# Antibody Fv variants against the toxin RelG

The target was RelG, a bacterial toxin. The binding site was a mostly helical surface, mixing charged and hydrophobic side chains and bordered by strand and loop residues.

Target sequence: MAWRAELSPRALKQLSKLDKPTARRIIDYLRETASGEDPRSRGKGLTGNLAGLWRYRVGNYRIIASIEDDELLILAINIDHRSRIYR

Starting Fv: VH: QVQLVQSGAEVKKPGSSVKVSCKASGGDFSLEETSWVRQAPGQGLEYLGEVWPGLGLLNYNKKFKGRVTITADKSTSTAYMELSSLRSEDTAVYYCARLGLGGLTPEFNSAYWGQGTMVTVSS VL: DVVMTQSPLSLPVTLGQPASISCRSSQSLLHNDGNTLLNWFQQRPGQSPRRLIYKVSNRASGVPDRFSGSGSGTDFTLKISRVEAEDVGVYYCMQDVGDPLTFGQGTKLEIK

Predicted starting complex, target first:
Amino acid sequence: MAWRAELSPRALKQLSKLDKPTARRIIDYLRETASGEDPRSRGKGLTGNLAGLWRYRVGNYRIIASIEDDELLILAINIDHRSRIYR
Amino acid sequence: QVQLVQSGAEVKKPGSSVKVSCKASGGDFSLEETSWVRQAPGQGLEYLGEVWPGLGLLNYNKKFKGRVTITADKSTSTAYMELSSLRSEDTAVYYCARLGLGGLTPEFNSAYWGQGTMVTVSS
Amino acid sequence: DVVMTQSPLSLPVTLGQPASISCRSSQSLLHNDGNTLLNWFQQRPGQSPRRLIYKVSNRASGVPDRFSGSGSGTDFTLKISRVEAEDVGVYYCMQDVGDPLTFGQGTKLEIK
């Protein structure tokens, strides 16, 4: 059974604002993660208010995802630049 | 195994339009970009633009300002490139391609190219 | 646009000998993520291109180890350690830092 990746409307809007090389890296990371057997073999489970969500890193970007086991779906819901925290 | 199969050769008059199709089989059509690259006879490669079909994200080479339209049909796994206001200089082989330009694990994103579509523009 | 300049444009080589192709870009290909986004493609006669090298020096899947890439900033080199008959074709460098993507003019490798 193969996993698939999708982006929420919010994540897609965030992605569309990035320069193309960065967008390619993020999209291809999600594709590669979905092609594996276990989407949780990368990244880290989140706790607290974000419990149940998963975080991936691509360069200076974080991807927050919902991993939906019943649907075999990795749903990226937020993409943000790490350095924006310090601006 | 991923394959990109393009529509057949076209002969067009100046001022008309051409639409080339690129049907993908295998792979992840939704998240894989389809890029369009042309090659005039005896010359090098020139990028026209790209689409991520499932995402609707587009990029165009500004050199072709408004003459190139790239679309995709997810239900048939087919991308299209339309070039309008054709000139003799547009005579070229037109390729669709997955260029394999992803950042982190590019060997997963192997490049693959369609067979090319010859478009001849002559009076 | 980022201009990619290859030299030589024509490269006759003796079988078994090394070959070297230079590519210069009009601006740095270092992306702000730390990667240098320089690619090499090979187009054999009558065929569609295929990727040989990505990110300056990484061989694509199925590419023989006689192909190697090097360089940084604006200067890049593709080397073939021992040219074989199947290496005949045109070689293109390409950048993915600027918009649009741009290719070098191509280097035609021929056997003497």

All structures and binding outcomes here were predicted by computation, and none came from an assay. Binder residues carry H: (heavy chain) or L: (light chain), and target residues have no prefix. Numbering runs sequentially along each chain and follows no antibody scheme. Each design was made from, and compared with, the best one so far, called the parent.

1. H:Gly102Ala and H:Gly103Pro changed adjacent CDR-H3 glycines: the first had hydrogen-bonded to Asp28 through its backbone, and the second had grazed it. The design was much less likely to bind, by the model. No reliable pose emerged. The loop may need glycine's flexibility here, though the two effects could not be separated.

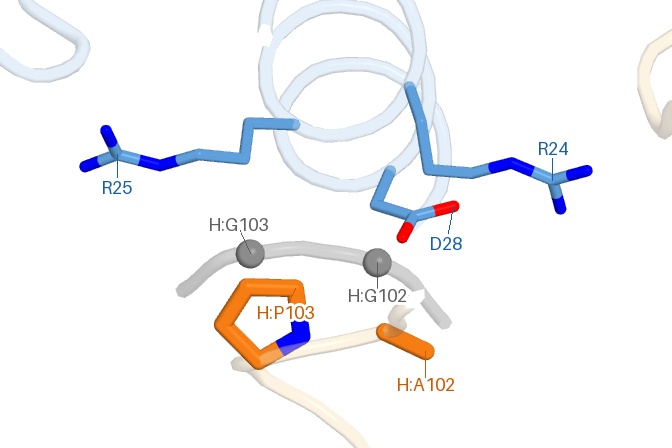
H:Gly102Ala and H:Gly103Pro near Arg24, Arg25 and Asp28, with old side chains gray, new ones orange and target residues blue. Dashes in these pictures mark polar contacts in a single prediction; the text goes by what most predictions agree on, which may be fewer bonds.

2. H:Asn109Asp put a negative charge on a CDR-H3 residue that had no consistent target contact. Binding became far less likely, by the model. The complex could not be placed with confidence, so contacts gave no explanation; the charge may have disturbed the loop or repelled Asp28.

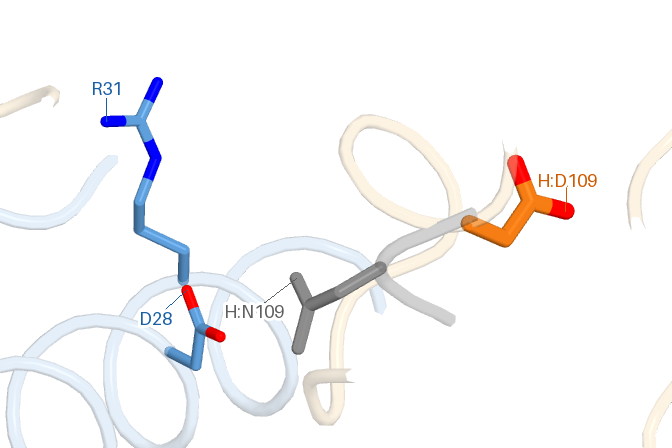
H:Asn109Asp with target Asp28 and Arg31.

3. H:Arg98Lys and H:Gly103Leu were combined in CDR-H3. The arginine had formed a salt bridge with Asp28 while lying near the like-charged Arg31, and the glycine had brushed Asp28. The model rated binding much less likely and found no dependable pose. Lysine's shorter reach, leucine's bulk or both could have been responsible.

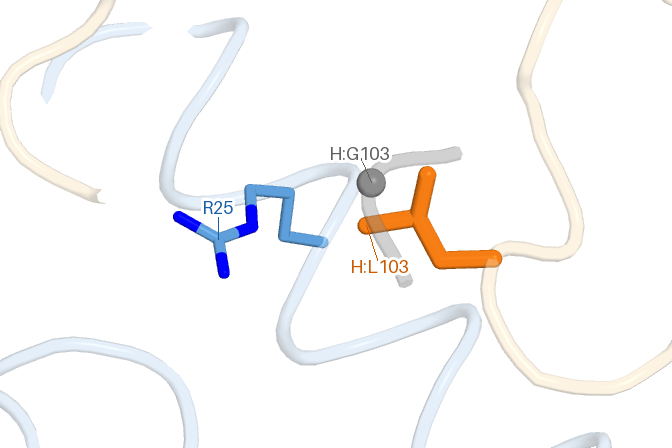
H:Gly103Leu beside target Arg25, with the variant laid onto the parent's pose.

4. H:Leu57Lys replaced a CDR-H2 leucine that lay against Leu15 and Ser16. Predicted binding was stronger, and this design became the parent. The lysine stayed against Ser16 and hydrogen-bonded to the backbones of Ser16 and Leu18, probably suiting carbonyls exposed where the helix ends. Elsewhere, H:Glu33 gained salt bridges to Lys20 and Arg24, while H:Glu50 lost its bridge to Arg24.

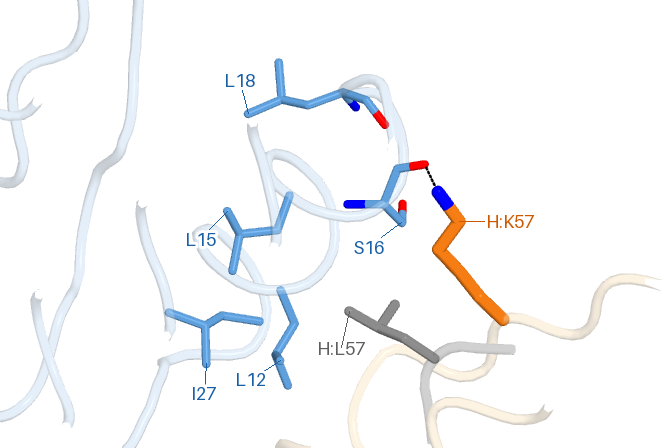
H:Leu57Lys with target Leu15, Ser16 and Leu18.

5. H:Glu33Trp exchanged the CDR-H1 glutamate that paired with Lys20 and Arg24 for an aromatic residue. Predicted binding weakened. The tryptophan rested against both but could not balance their charge, which likely mattered even though H:Glu50 regained its bridge to Arg24.

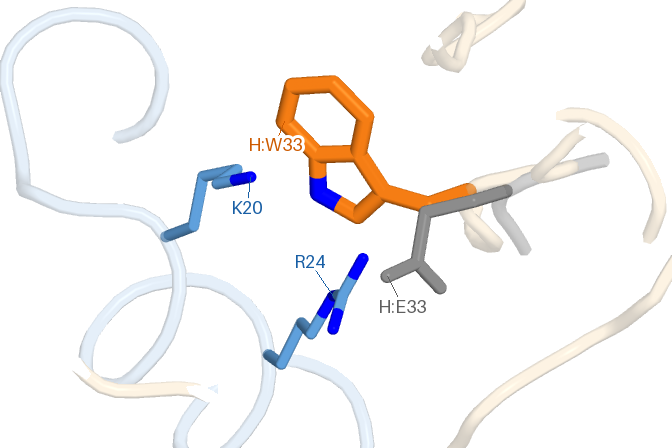
H:Glu33Trp with target Lys20 and Arg24.

6. H:Gly54Ala added a methyl group in CDR-H2, where the glycine had only skimmed Leu12. Modelled binding was stronger, and the edit was carried forward. The alanine touched Leu12 just as lightly, so contacts did not explain the gain; it may have steadied the loop.

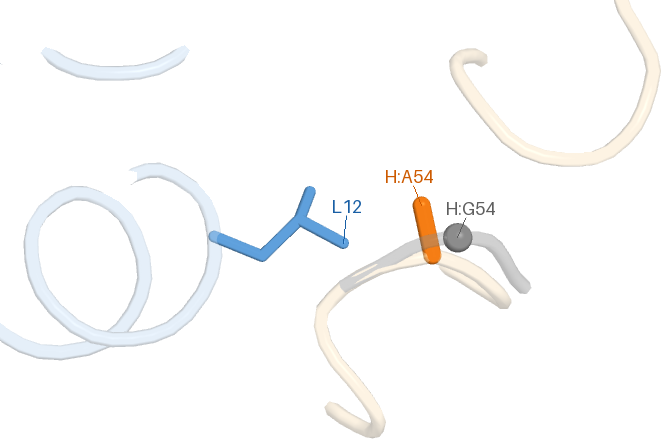
H:Gly54Ala beside target Leu12.

7. H:Leu101Gly and H:Glu107Asp shortened two CDR-H3 residues. In the parent, the leucine had marginal contact with Arg24, and the glutamate had no lasting target partner. Together they strengthened predicted binding, giving a new parent. H:Gly101 just reached Asp28, and H:Asp107 still had no steady contact. Relief of crowding in the loop was one possible cause, but neither edit was tested alone.

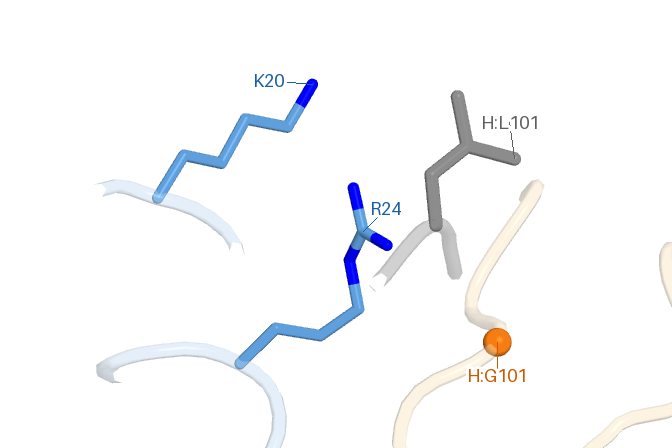
H:Leu101Gly with target Lys20 and Arg24.

8. H:Trp52Met replaced the CDR-H2 tryptophan that covered Ala23, Arg24 and Ile27. Predicted binding was far weaker. Methionine retained only Ile27, and the salt bridge from H:Glu33 to Lys20 disappeared. A thin, flexible chain probably could not replace the broad indole face.

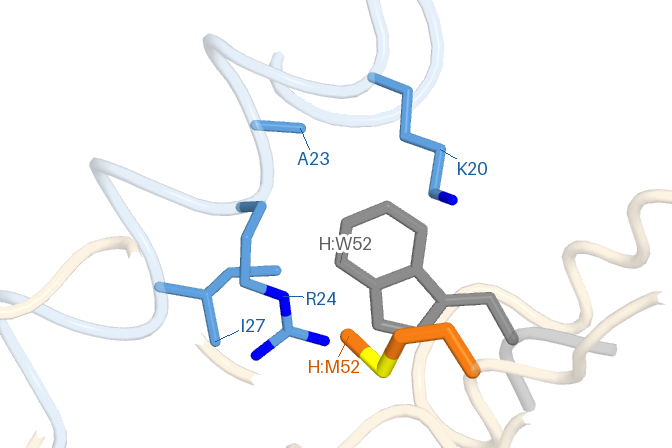
H:Trp52Met with target Ala23, Arg24 and Ile27.

9. H:Leu104Asp altered a CDR-H3 leucine that leaned on Tyr29 and Glu32 and made a backbone hydrogen bond to Glu32. Predicted binding was essentially unchanged, and the parent was retained. The aspartate kept the backbone bond and formed a salt bridge with Arg42, but sat near the negative Glu32, which lost a hydrogen bond from H:Thr105. Gains and losses plausibly cancelled.

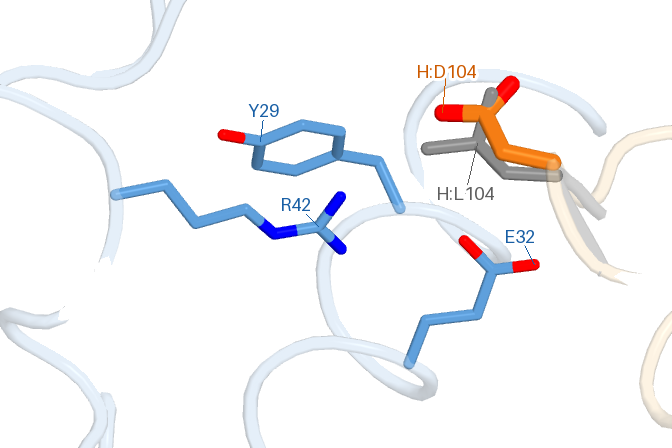
H:Leu104Asp with target Tyr29, Glu32 and Arg42.

10. H:Phe108Arg removed a CDR-H3 ring that lay across Arg31, Glu32 and Ser35. The result was weaker predicted binding. The arginine gave up those contacts and scarcely reached Asp28. Lost packing was the likely cost, perhaps compounded by a positive charge near Arg31.

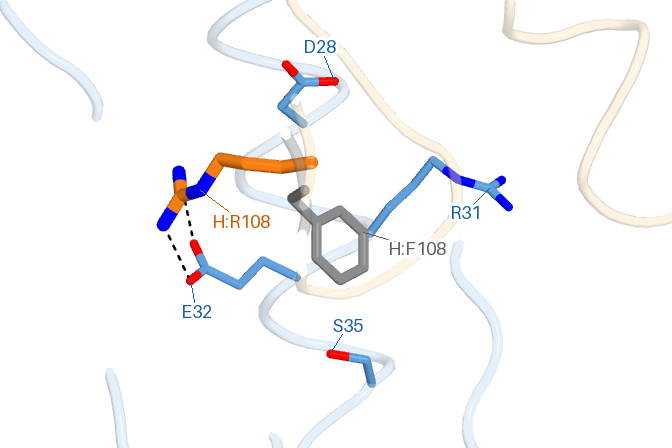
H:Phe108Arg with target Asp28, Arg31, Glu32 and Ser35.

11. H:Leu31Asp placed an acid in CDR-H1 where leucine had nestled against Leu7 and Arg31. Computed binding was much weaker. The aspartate made a backbone hydrogen bond to Arg24 but no salt bridge with Arg31, and H:Glu32 also lost its packing against Arg31. This edge of the site appeared to need a hydrophobic partner.

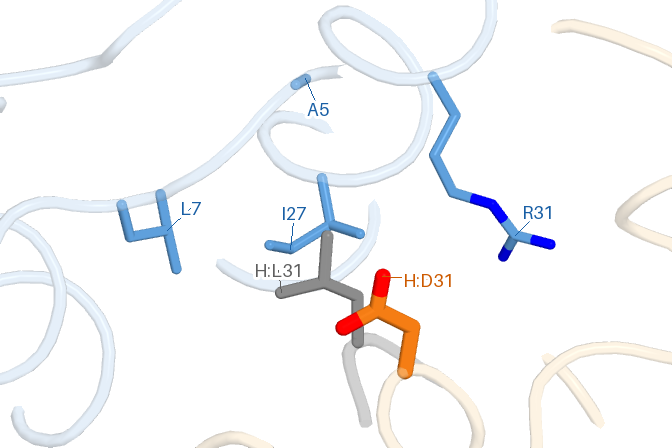
H:Leu31Asp with target Ala5, Leu7, Ile27 and Arg31.

12. H:Trp52Phe put a smaller aromatic ring where tryptophan met Ala23, Arg24 and Ile27. Predicted binding weakened sharply. Like methionine, phenylalanine held only Ile27, and H:Glu33 again lost its bridge to Lys20. Aromatic character alone seemed insufficient without the indole's size.

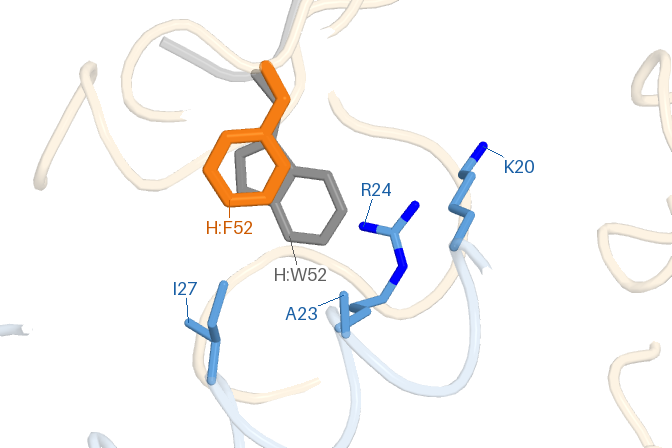
H:Trp52Phe with target Ala23, Arg24 and Ile27.

13. H:Trp52Phe was paired with H:Lys57Leu, which restored the starting leucine. The tryptophan had spanned Ala23, Arg24 and Ile27, and the lysine had hydrogen-bonded to the Ser16 backbone. By the model, this design was far less likely to bind. It gave no trustworthy pose, but designs 4 and 12 suggested that both edits contributed.

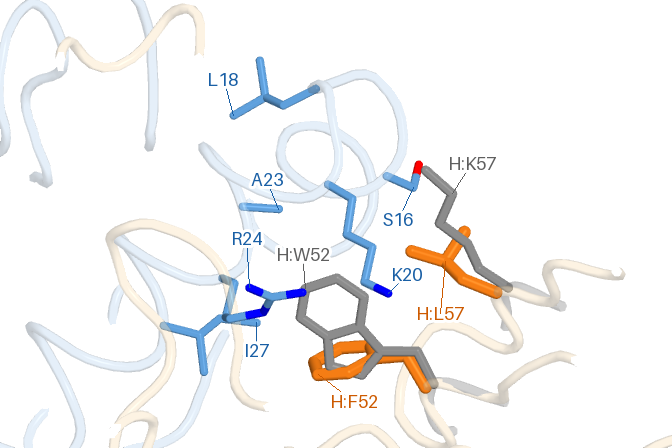
H:Trp52Phe and H:Lys57Leu near target Ser16, Ala23, Arg24 and Ile27, with the variant laid onto the parent's pose.

14. H:Gly101Pro replaced the CDR-H3 glycine that lightly touched Asp28. Binding was predicted to be weaker. Proline pressed against Arg24, but the hydrogen bonds from H:Gly102 to Asp28 and from H:Thr105 to Glu32 were lost, as was the contact of H:Phe108 with Ser35. Its constrained backbone probably shifted the rest of the loop.

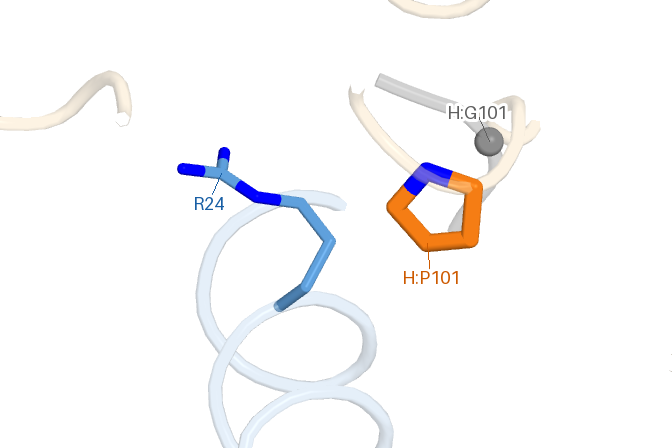
H:Gly101Pro beside target Arg24.

15. H:Glu32Tyr and H:Phe108Leu changed a CDR-H1 glutamate salt-bridged to Arg31 and the ring that covered Arg31, Glu32 and Ser35. The pair weakened predicted binding. Tyrosine contacted Arg24, Ile27 and Arg31 and hydrogen-bonded to Asp28 and Arg31, while leucine kept only Arg31. H:Asp28 took up a salt bridge with Arg31, but the H:Gly102 bond to target Asp28 was lost. The new contacts apparently did not repay the losses, though neither edit could be singled out.

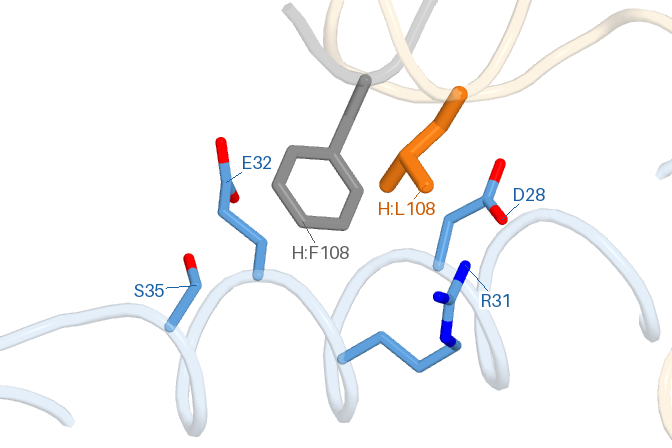
H:Phe108Leu with target Arg31, Glu32 and Ser35.

16. H:Trp52Leu substituted a branched aliphatic chain for the indole lying over Ala23, Arg24 and Ile27. Modelled binding was much weaker. Leucine made only glancing contact with Ile27, and the bridge from H:Glu33 to Lys20 broke again. As with methionine and phenylalanine, it was probably too small to cover the helix and support neighboring contacts.

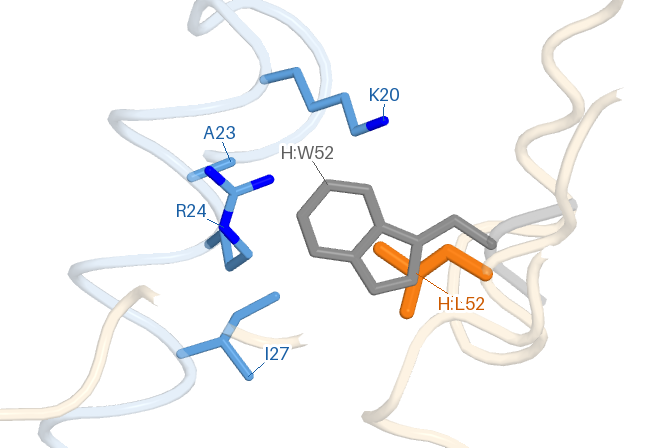
H:Trp52Leu with target Ala23, Arg24 and Ile27.

17. H:Asp28Glu and H:Leu55His changed a CDR-H1 aspartate at the fringe of Ala5 and Arg31 and a CDR-H2 leucine seated against Leu12 and Leu15. Predicted binding came out far weaker. The glutamate only grazed Arg4. The histidine left Leu12, lay against Leu15, Ser16 and Ala23, and hydrogen-bonded to the Leu15 and Leu18 backbones, while H:Lys57 lost its packing with Ser16. A polar ring may have suited this hydrophobic patch poorly, but its effect was not isolated.

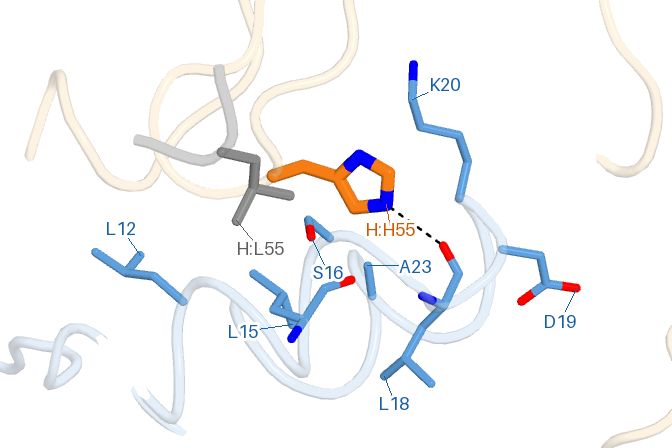
H:Leu55His with target Leu12, Leu15, Ser16, Leu18 and Ala23.

The best design overall was design 7, carrying H:Gly54Ala, H:Leu57Lys, H:Leu101Gly and H:Glu107Asp. Its predicted binding was far stronger than that of the starting Fv, and its interface was modelled with confidence.

Final Fv: VH: QVQLVQSGAEVKKPGSSVKVSCKASGGDFSLEETSWVRQAPGQGLEYLGEVWPALGKLNYNKKFKGRVTITADKSTSTAYMELSSLRSEDTAVYYCARLGGGGLTPDFNSAYWGQGTMVTVSS VL: DVVMTQSPLSLPVTLGQPASISCRSSQSLLHNDGNTLLNWFQQRPGQSPRRLIYKVSNRASGVPDRFSGSGSGTDFTLKISRVEAEDVGVYYCMQDVGDPLTFGQGTKLEIK

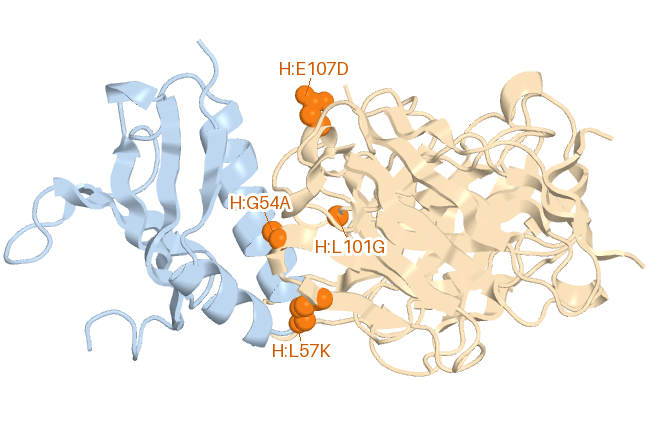
The whole final complex, with RelG pale blue, the Fv pale orange and side chains that differ from the start as orange spheres.

The predictions favored a binder that combined broad hydrophobic packing with complementary charges. The clearest preferences were tryptophan at H:52 over Ala23, Arg24 and Ile27, and leucine at H:31 against Leu7 and Arg31. Phenylalanine at H:108 and, less certainly, leucine at H:55 extended that packing. An acid was favored at H:33, facing Lys20 and Arg24, and lysine at H:57, donating a hydrogen bond to the target backbone. H:Glu32, H:Glu50 and L:Asp33 paired with Arg31, Lys20 and Arg25 respectively, and L:His31 and L:Leu37 flanked Pro21, though none of these was edited alone.

The model also favored alanine at H:54 and glycines from H:101 to H:103, where the loop backbone met Asp28, while H:104 accepted either leucine or aspartate. It disfavored smaller residues at H:52, proline in the glycine stretch, aspartate at H:31 or H:109, and arginine at H:108. New contacts that displaced existing packing or backbone bonds were no guarantee of stronger predicted binding.